Biochemist: The target is lysozyme from Chitinibacteraceae: MAKLNAKTIAATVATLSLAATMLVKPFEGKRNVTYLDPIGIPTACYGHTGPTVRVGQVNTDAQCNALLEVDLASALADVDRCTPNLATSPRAAFTSLAFNIGGAKYCASSLAKKANAGDLRGACAELSRWVYAAGKPLNGLIKRRAAERAICEQDMHRRSG

The starting minibinder is: MTQIAAKKGGRYEYFALDDDLNLRQISKKEFDDLVKEYGEEPAIFENYREFRLAMIYVSHLKQ

Folding the sequences together gives this model.
Amino acid sequence: MAKLNAKTIAATVATLSLAATMLVKPFEGKRNVTYLDPIGIPTACYGHTGPTVRVGQVNTDAQCNALLEVDLASALADVDRCTPNLATSPRAAFTSLAFNIGGAKYCASSLAKKANAGDLRGACAELSRWVYAAGKPLNGLIKRRAAERAICEQDMHRRSG
Amino acid sequence: MTQIAAKKGGRYEYFALDDDLNLRQISKKEFDDLVKEYGEEPAIFENYREFRLAMIYVSHLKQ
């Protein structure tokens, strides 16, 4: 069981805010009116799904932001379970990736393996690999992964170690 | 054991989070006693929404 202390708990909100404002919101589409995705799943806001989501529901921007915060909290928990002890910047970047690809794929990734081996710069570099859909690289994913990598590395130049 | 205080509507509510990540609400007296006993800084949330968000994270961390 991961050790959770007051410092980590207090830092959680900062990590979620960084991931939401700098990474997820700029790259995820937002739909205030709940719709069916291509495979028929009722989907709200920034891609939120679940048993309470009904096609045709209208959500305010505030409701969409609240749903995103909850979904990011779930992604962050997956990140911390699989790759404990991350600093805020890589923690936020990897949470953005886990939100996009899912916690199971994140936890099984070579990125997660490198992070757990202490190779954080190598883990940040692994973000660049997650650019494919249906076997083809997408410019939107390339740009998104580059933004995530920039956040991942932003504090590495300021501290040795 | 982690002690937590969260401000709701101008007043603090107090909690203890055990090593198994079970949250229970406690009195201010119990909070003060536990902080003294463990000698660790508690987690303080001046915004109840942020406290709730942190506890949602904790609930997912448990599974």
């Amino acid at each position: 069981m991961a050790k959770l202390n007051a410092k980590t708990i207090a830092a959680t909100v900062a990590t979620l805010s960084l991931a939401a404002t700098m990474l997820v919101k700029p790259f995820e589409g937002k739909r205030n009116v709940t719709y069916l995705d291509p495979i028929g799943i009722p989907t709200a806001c920034y891609g939120h799904t679940g048993p309470t989501v009904r096609v045709g529901q209208v959500n305010t921007d505030a409701q969409c932001n609240a749903l995103l915060e909850v979904d990011l909290a779930s992604a962050l928990a997956d990140v911390d379970r699989c790759t404990p002890n991350l600093a805020t910047s890589p923690r936020a970047a990897f949470t953005s990736l886990a939100f996009n690809i899912g916690g199971a794929k994140y936890c099984a990734s070579s990125l997660a393996k490198k992070a757990n081996a202490g190779d954080l710069r190598g883990a940040c570099a692994e973000l660049s690999r997650w650019v494919y859909a249906a076997g083809k690289p997408l410019n939107g994913l390339i740009k998104r992964r580059a933004a995530e990598r920039a956040i991942c590395e932003q504090d590495m130049h300021r501290r040795s170690g | 054991m982690t002690q937590i205080a969260a401000k709701k509507g101008g007043r603090y509510e107090y909690f203890a989070l055990d090593d198994d990540l079970n949250l229970r609400q406690i009195s201010k007296k119990e909070f003060d006693d536990l902080v003294k006993e463990y000698g660790e800084e508690p987690a303080i949330f001046e915004n109840y929404r942020e406290f709730r968000l942190a506890m949602i994270y904790v609930s997912h961390l448990k599974q």

Structural biologist: Every structure and binding effect here is computed rather than measured.

Biochemist: With Pro42→His/Leu53→Asp/Gln63→Leu in the binder, would it hold the target more firmly?

Structural biologist: No, far less firmly, by prediction. In the parent sequence, Leu53 in helix 2 rests against the target's Leu16 and Glu69, while the other two barely reach the target. Aspartate might repel Glu69, but no reliable pose emerges to confirm that.

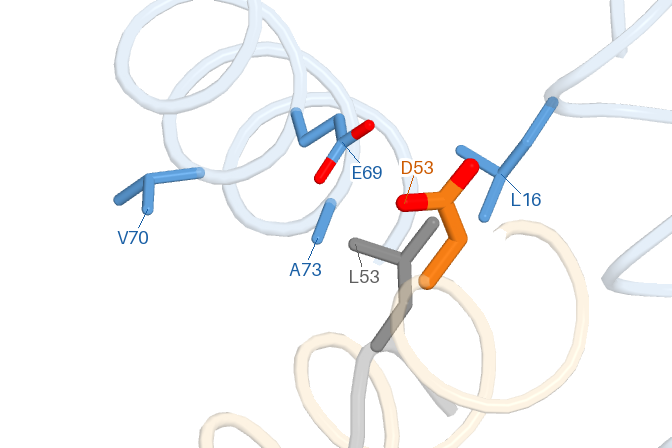
Leu53→Asp near target Leu16, Glu69, Val70 and Ala73, with the old side chain gray, the new one orange and target residues blue. These views use one predicted model apiece and draw its polar contacts as dashes; only those that persist from model to model count as bonds in the text.

Biochemist: Does Leu61→Asp alone retain, exceed or fall short of the parent's binding?

Structural biologist: It falls far short in the prediction, with no dependable pose. Leu61, late in helix 2, meets the target's Leu4 and Ala77, so I infer that a short, charged side chain suits this nonpolar spot poorly.

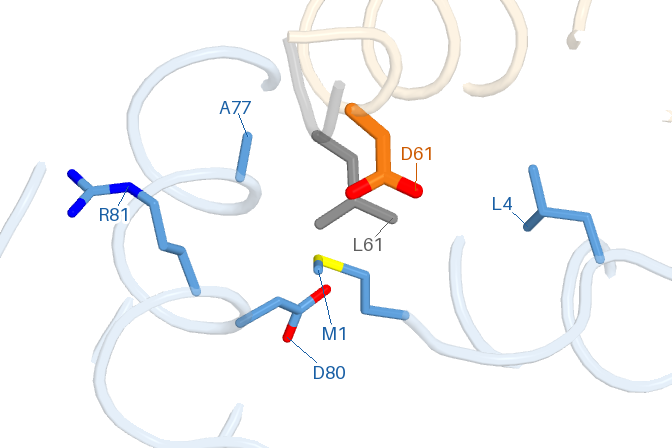
Leu61→Asp near target Leu4, Ala77 and Asp80.

Biochemist: Asp20→Glu/Leu21→Val/Glu50→Lys: keep or toss?

Structural biologist: Either; predicted binding is about equal, so the parent stays. Loop position 20 makes no steady contact, and the shorter Val21 only grazes the target's Leu4. Lys50 meets the target's Val13 as glutamate did, suggesting that this contact uses the side chain's carbon stem.

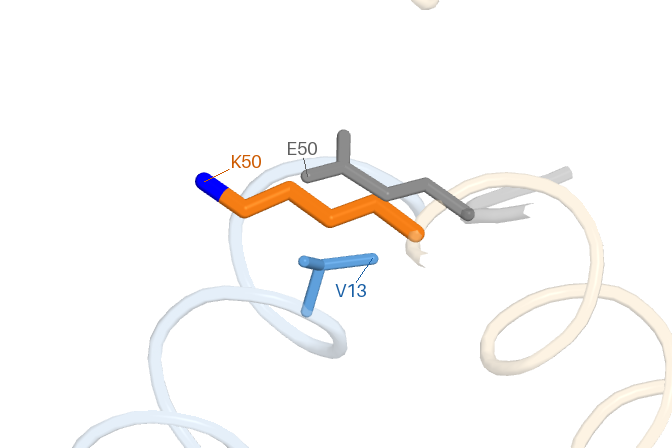
Glu50→Lys beside target Val13.

Biochemist: Is the effect of Asp19→Asn/Phe45→His/Leu61→Glu on affinity positive, negative or null?

Structural biologist: Strongly negative, as modelled, and the pose is uncertain. Asp19 has no steady partner, but Phe45 in strand 4 covers the target's Ile9. Histidine makes that site more polar while position 61 again turns acidic; either could hurt.

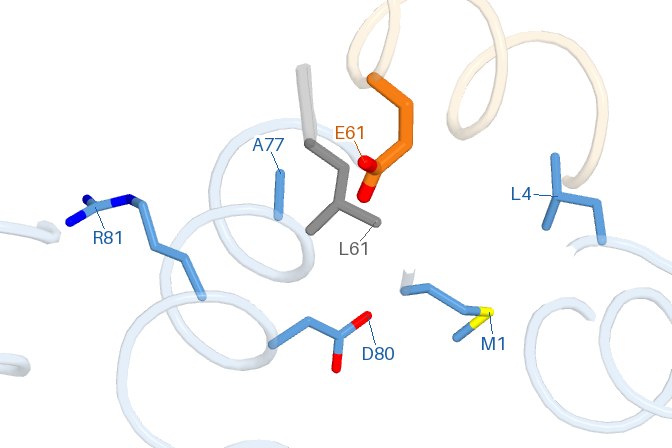
Leu61→Glu near target Leu4, Ala77 and Asp80.

Biochemist: How does Phe45→Tyr/Arg49→Thr/Gln63→Ala fare against the parent?

Structural biologist: Much worse, by prediction, with no trustworthy pose. Threonine cannot reproduce Arg49's salt bridge to the target's Glu69, and tyrosine brings a hydroxyl toward the target's nonpolar Ile9. I can't separate their effects.

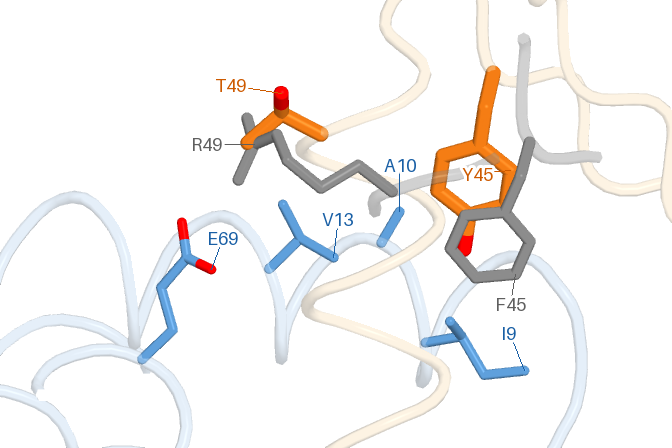
Phe45→Tyr/Arg49→Thr near target Ile9, Val13 and Glu69.

Biochemist: Would Leu21→Ile/Phe45→Ala/Ile56→Phe give a firmer grip?

Structural biologist: No, a far weaker one is expected. Alanine removes the ring over the target's Ile9, and phenylalanine adds bulk where Ile56 meets the target's Val70 and Ala73. Without a credible pose, a gap and crowding are only guesses.

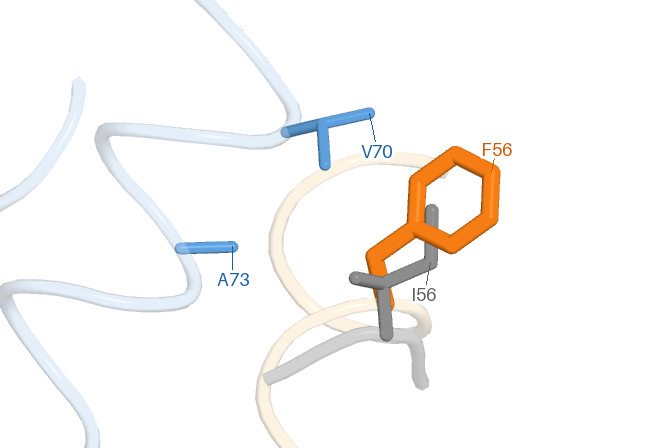
Ile56→Phe near target Val70 and Ala73.

Biochemist: Does Glu41→Ala/Leu53→Met/Tyr57→Thr match the parent's binding, beat it or fall short?

Structural biologist: It is predicted to fall far short, and no pose is convincing. Tyr57 in helix 2 spans the target's Thr12, Leu76, Ala77 and Asp80, hydrogen-bonding to the last. Threonine lacks that reach, making it my main suspect.

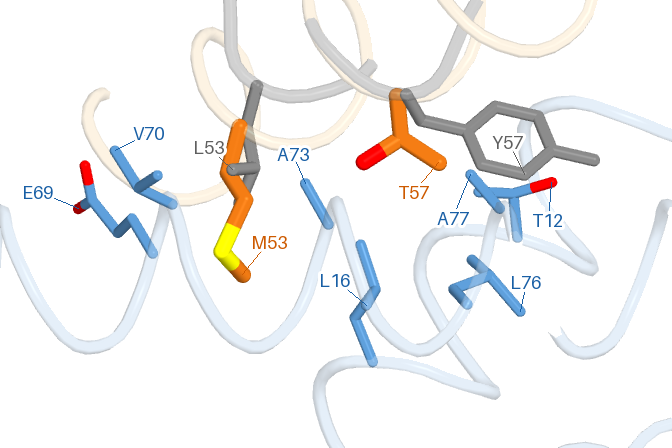
Tyr57→Thr/Leu53→Met near target Thr12, Leu16, Glu69 and Leu76.

Biochemist: Keep or toss Pro42→Leu/Ala43→Gly/Leu53→His?

Structural biologist: Toss; predicted binding worsens and the pose is unresolved. Glycine removes Ala43's methyl from the target's Ala6 and may loosen strand 4, while histidine puts a polar ring beside the target's Leu16.

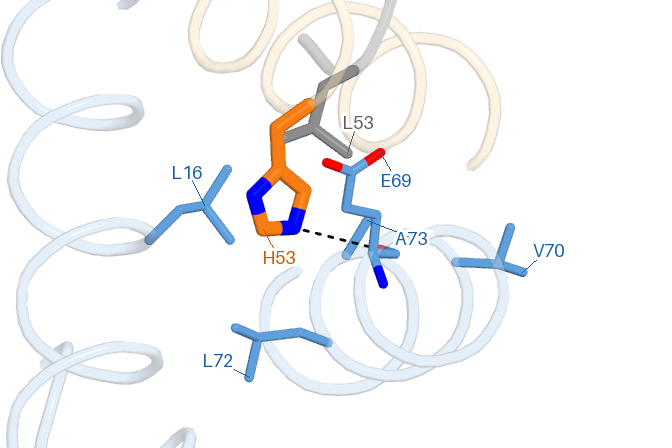
Leu53→His near target Leu16, Glu69 and Leu72.

Biochemist: What is the effect of Leu21→Ile/Phe45→Tyr/Leu61→Ile?

Structural biologist: Strongly negative, by prediction, without a reliable pose. Both leucines touch the target's Leu4, and isoleucine branches closer to the backbone, so shape may matter. However, Tyr45 also appeared in an earlier losing round.

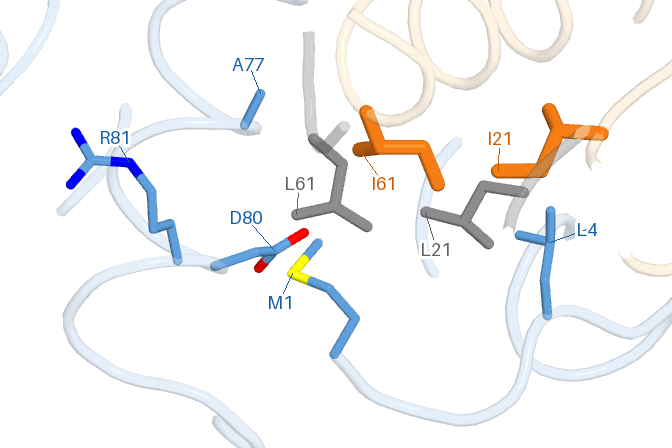
Leu61→Ile/Leu21→Ile near target Met1, Leu4 and Ala77.

Biochemist: How does Ala54→Leu fare?

Structural biologist: Far better, as modelled, and it becomes the parent sequence. Ala54 in helix 2 hardly reaches the target's Ile9, whereas leucine sits against it. The binder's Ala43 also gains contact with Ile9, and its Thr2 with the target's Asn5. This lone swap earns the credit, probably by filling a hydrophobic gap.

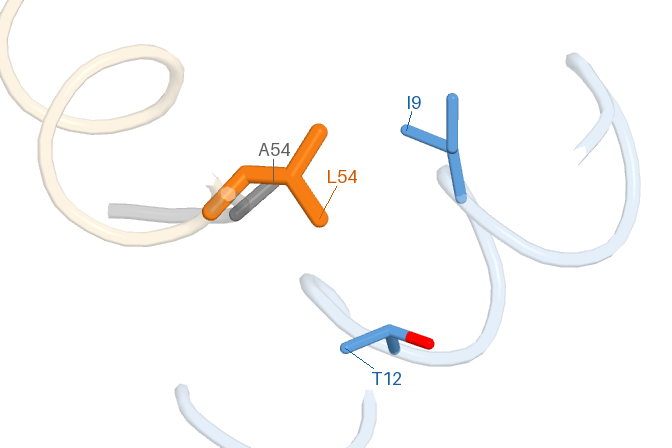
Ala54→Leu beside target Ile9 and Thr12.

Biochemist: Would Thr2→Met/Ala43→Arg/Leu61→Trp hold on more tightly?

Structural biologist: No, far less tightly, by prediction, with no settled pose. Methionine lacks the hydroxyl of Thr2, which hydrogen-bonds to the target's Leu4 backbone. Arginine brings bulk and charge to the target's Ala6 and Ile9, and tryptophan may crowd its Met1 and Ala77.

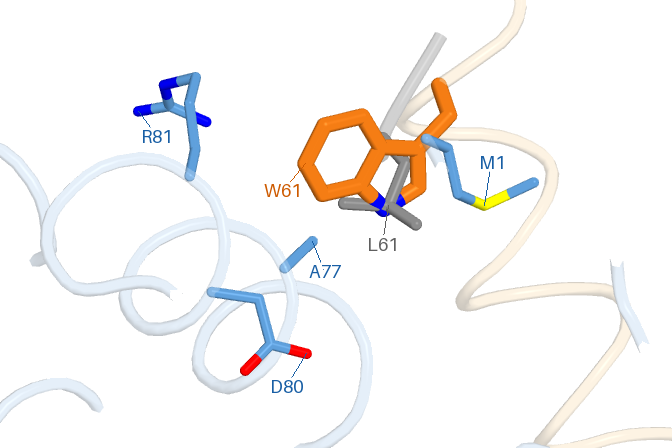
Leu61→Trp near target Met1, Ala77 and Arg81.

Biochemist: Does Met1→Glu/Leu53→Phe/Tyr57→Phe retain, exceed or fall short of the parent's binding?

Structural biologist: It falls far short in the model. The binder's position 1 has no steady contact, and Phe53 adds the target's Leu72. But Phe57 loses the target's Leu4 and Asp80, including the Asp80 hydrogen bond, and His60's backbone bond to the target's Arg81 disappears. I suspect the tyrosine hydroxyl matters.

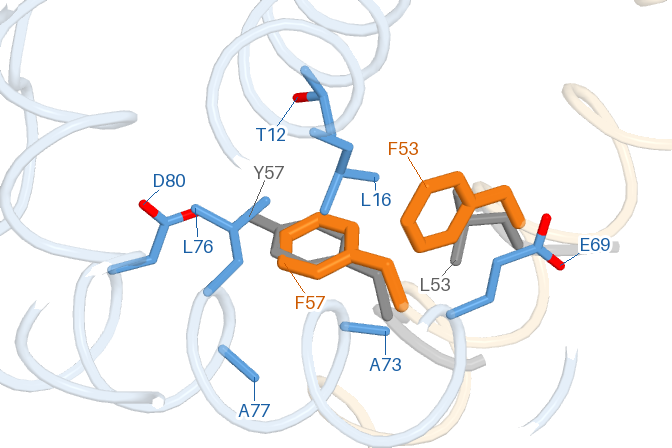
Tyr57→Phe/Leu53→Phe near target Leu16, Glu69, Leu76 and Asp80.

Biochemist: Tyr48→Phe/Leu53→Met/His60→Phe: keep or toss?

Structural biologist: Keep; predicted binding improves, and all three enter the parent sequence. Position 48 has no steady partner. Flexible Met53 adds the target's Leu72, and Phe60 extends from the target's Ser74 onto Val70 and Ala73, keeping the backbone bond to Arg81. The binder's Arg52 gains a salt bridge to Glu69. Broader nonpolar coverage may explain the gain, and Met53's earlier loss probably reflects its companions.

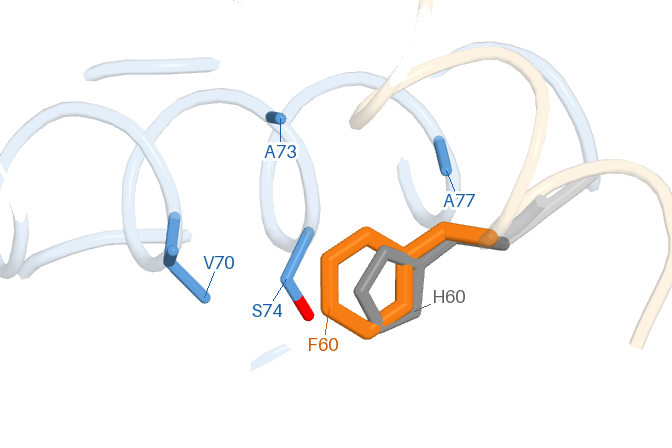
His60→Phe beside target Val70, Ala73 and Ser74.

Biochemist: Is Ala43→Gln/Arg49→Tyr/Leu54→Met positive, negative or null?

Structural biologist: Strongly negative, as computed. Gln43 keeps the target's Ile9 but loses Ala6, and Tyr49, like the arginine here, only brushes the target's Glu69. Met54 adds the target's Leu4 to Ile9 and Thr12, yet the binder's Thr2 and Tyr57 lose Asn5 and Ala73, respectively. The larger side chains may disturb the fit.

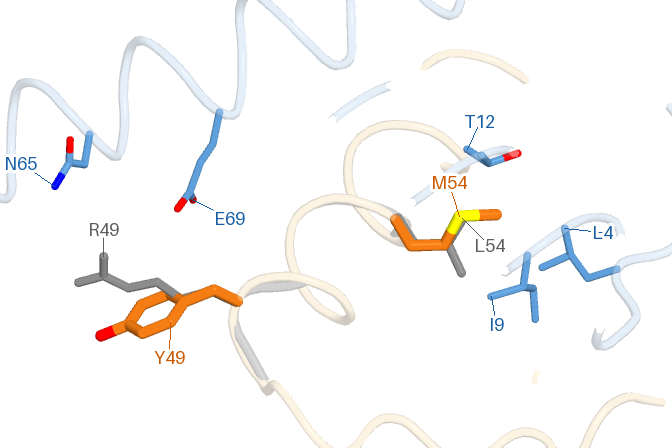
Leu54→Met/Arg49→Tyr near target Leu4, Ile9, Thr12 and Glu69.

Biochemist: How does Glu41→Thr/Pro42→Tyr/Gln63→Trp compare with the parent?

Structural biologist: It is predicted to fare far worse. Loop positions 41 and 42 skim the target's Ala6 before and after, and Trp63 just reaches its Arg81. The binder's Ala43 loses Ala6, but the contacts hardly explain so large a drop.

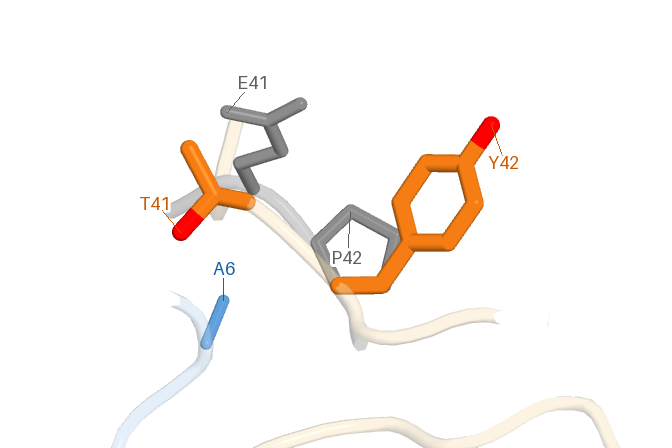
Glu41→Thr/Pro42→Tyr near target Ala6.

Biochemist: With Thr2→Val/Lys36→Arg/Ile56→Leu, would the binder hold more firmly?

Structural biologist: Yes, by prediction, and all three carry forward. Val2 in strand 1 gives up the hydrogen bond to the target's Leu4, but keeps Asn5 and gains Ile9, which plausibly suits a methyl replacing a hydroxyl. Leu56 keeps the target's Val70 and trades Ala73 for Glu69. Position 36 makes no steady contact. No swap can claim sole credit.

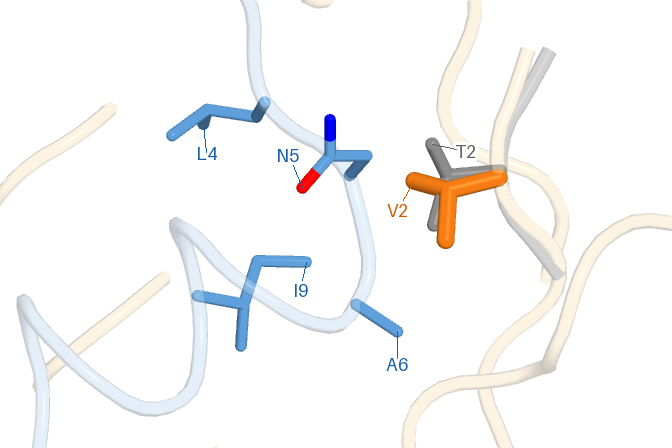
Thr2→Val near target Leu4, Asn5 and Ile9.

Biochemist: Does Arg49→Tyr/Leu54→Arg/Lys62→Met keep pace with the parent, pass it or fall short?

Structural biologist: It is expected to fall far short, with no dependable pose. Arginine places a charge where Leu54 meets the target's Ile9 and Thr12, a likely mismatch. Tyr49 also removes a positive charge beside the target's Glu69; Lys62 has no steady contact to lose.

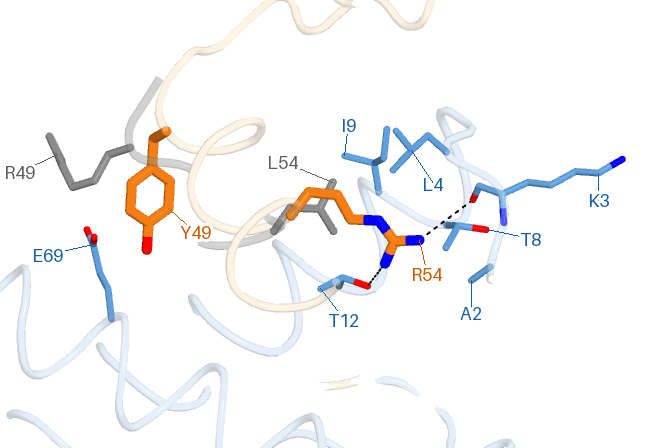
Leu54→Arg/Arg49→Tyr near target Ile9, Thr12 and Glu69.

Biochemist: Keep or toss Val2→Lys/Glu50→Arg/Phe60→Met?

Structural biologist: Toss; modelled binding worsens sharply. Lys2 trades the target's Asn5 for Ala6, which the binder's Ala43 loses, and brings charge near Ile9. Met60 no longer reaches the target's Val70. Arg50 still meets the target's Val13, so I suspect the other two more.

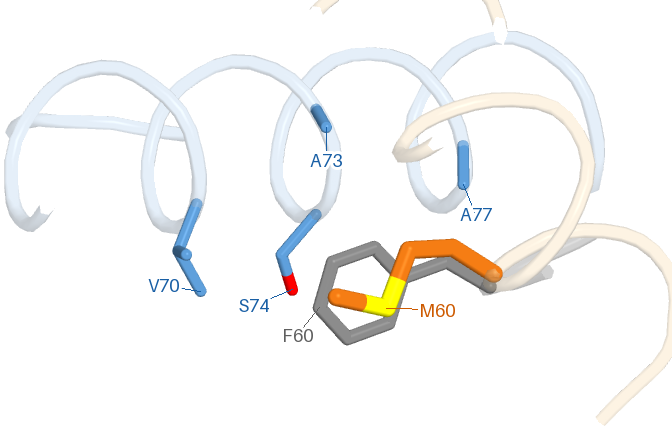
Phe60→Met near target Val70, Ala73 and Ser74.

Biochemist: Which way does Val2→Ile/Leu21→Phe/Leu61→Tyr move affinity?

Structural biologist: Down, by prediction. Ile2 and Phe21 keep their predecessors' partners. Where Leu61 makes only glancing contact, tyrosine lies against the target's Met1, Ala77, Asp80 and Arg81, hydrogen-bonding to Met1 and Arg81. But the binder's Leu17, Ala43 and Met53 lose Leu4, Ala6 and Leu72, respectively, which may outweigh that gain.

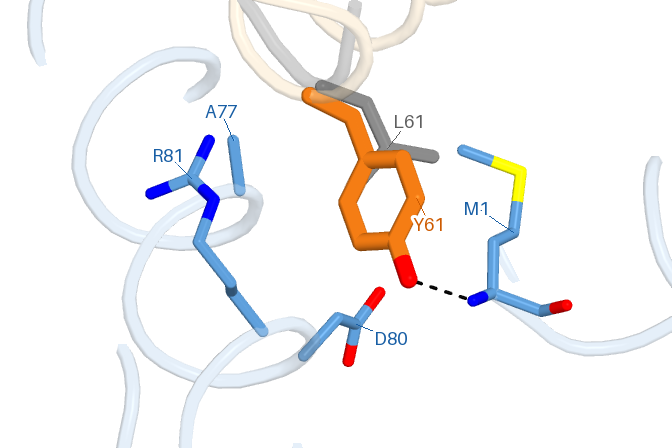
Leu61→Tyr near target Met1, Ala77, Asp80 and Arg81.

Biochemist: Which design comes out best overall?

Structural biologist: The one carrying Thr2→Val/Lys36→Arg/Tyr48→Phe/Leu53→Met/Ala54→Leu/Ile56→Leu/His60→Phe, predicted to bind far better than the start, with a confidently modelled interface: MVQIAAKKGGRYEYFALDDDLNLRQISKKEFDDLVREYGEEPAIFENFREFRMLMLYVSFLKQ

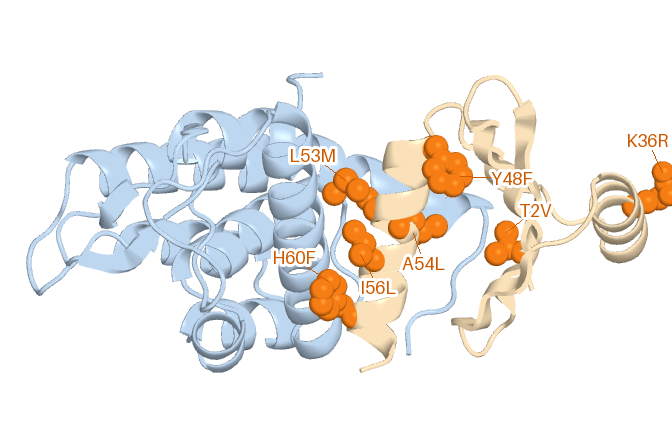
The whole final complex, with the target pale blue, the binder pale orange and side chains that differ from the start as orange spheres.

Biochemist: What does this target want from a binder?

Structural biologist: The predictions favor close nonpolar packing against its helices. Around the target's Ile9, that means binder Leu54, the clearest single gain, with compact Val2, small Ala43 and aromatic Phe45. Binder Leu17 and Leu21 cover the target's Leu4. Along the binder's helix 2, Met53, Leu56 and Phe60 cover the target's Leu16, Val70, Leu72 and Ala73. Tyr57 supplies both a ring and a hydrogen bond to the target's Asp80, while Arg49 and Arg52 offer positive charge beside its Glu69.

The predictions disfavor aspartate at binder position 61, where no replacement for leucine appears in an improved design. More tentatively, since those swaps come in groups, avoid charge at 2, 43, 53 and 54, and avoid replacing Phe45 or Tyr57. Extra contacts at one position are no guarantee of better predicted binding when others are lost.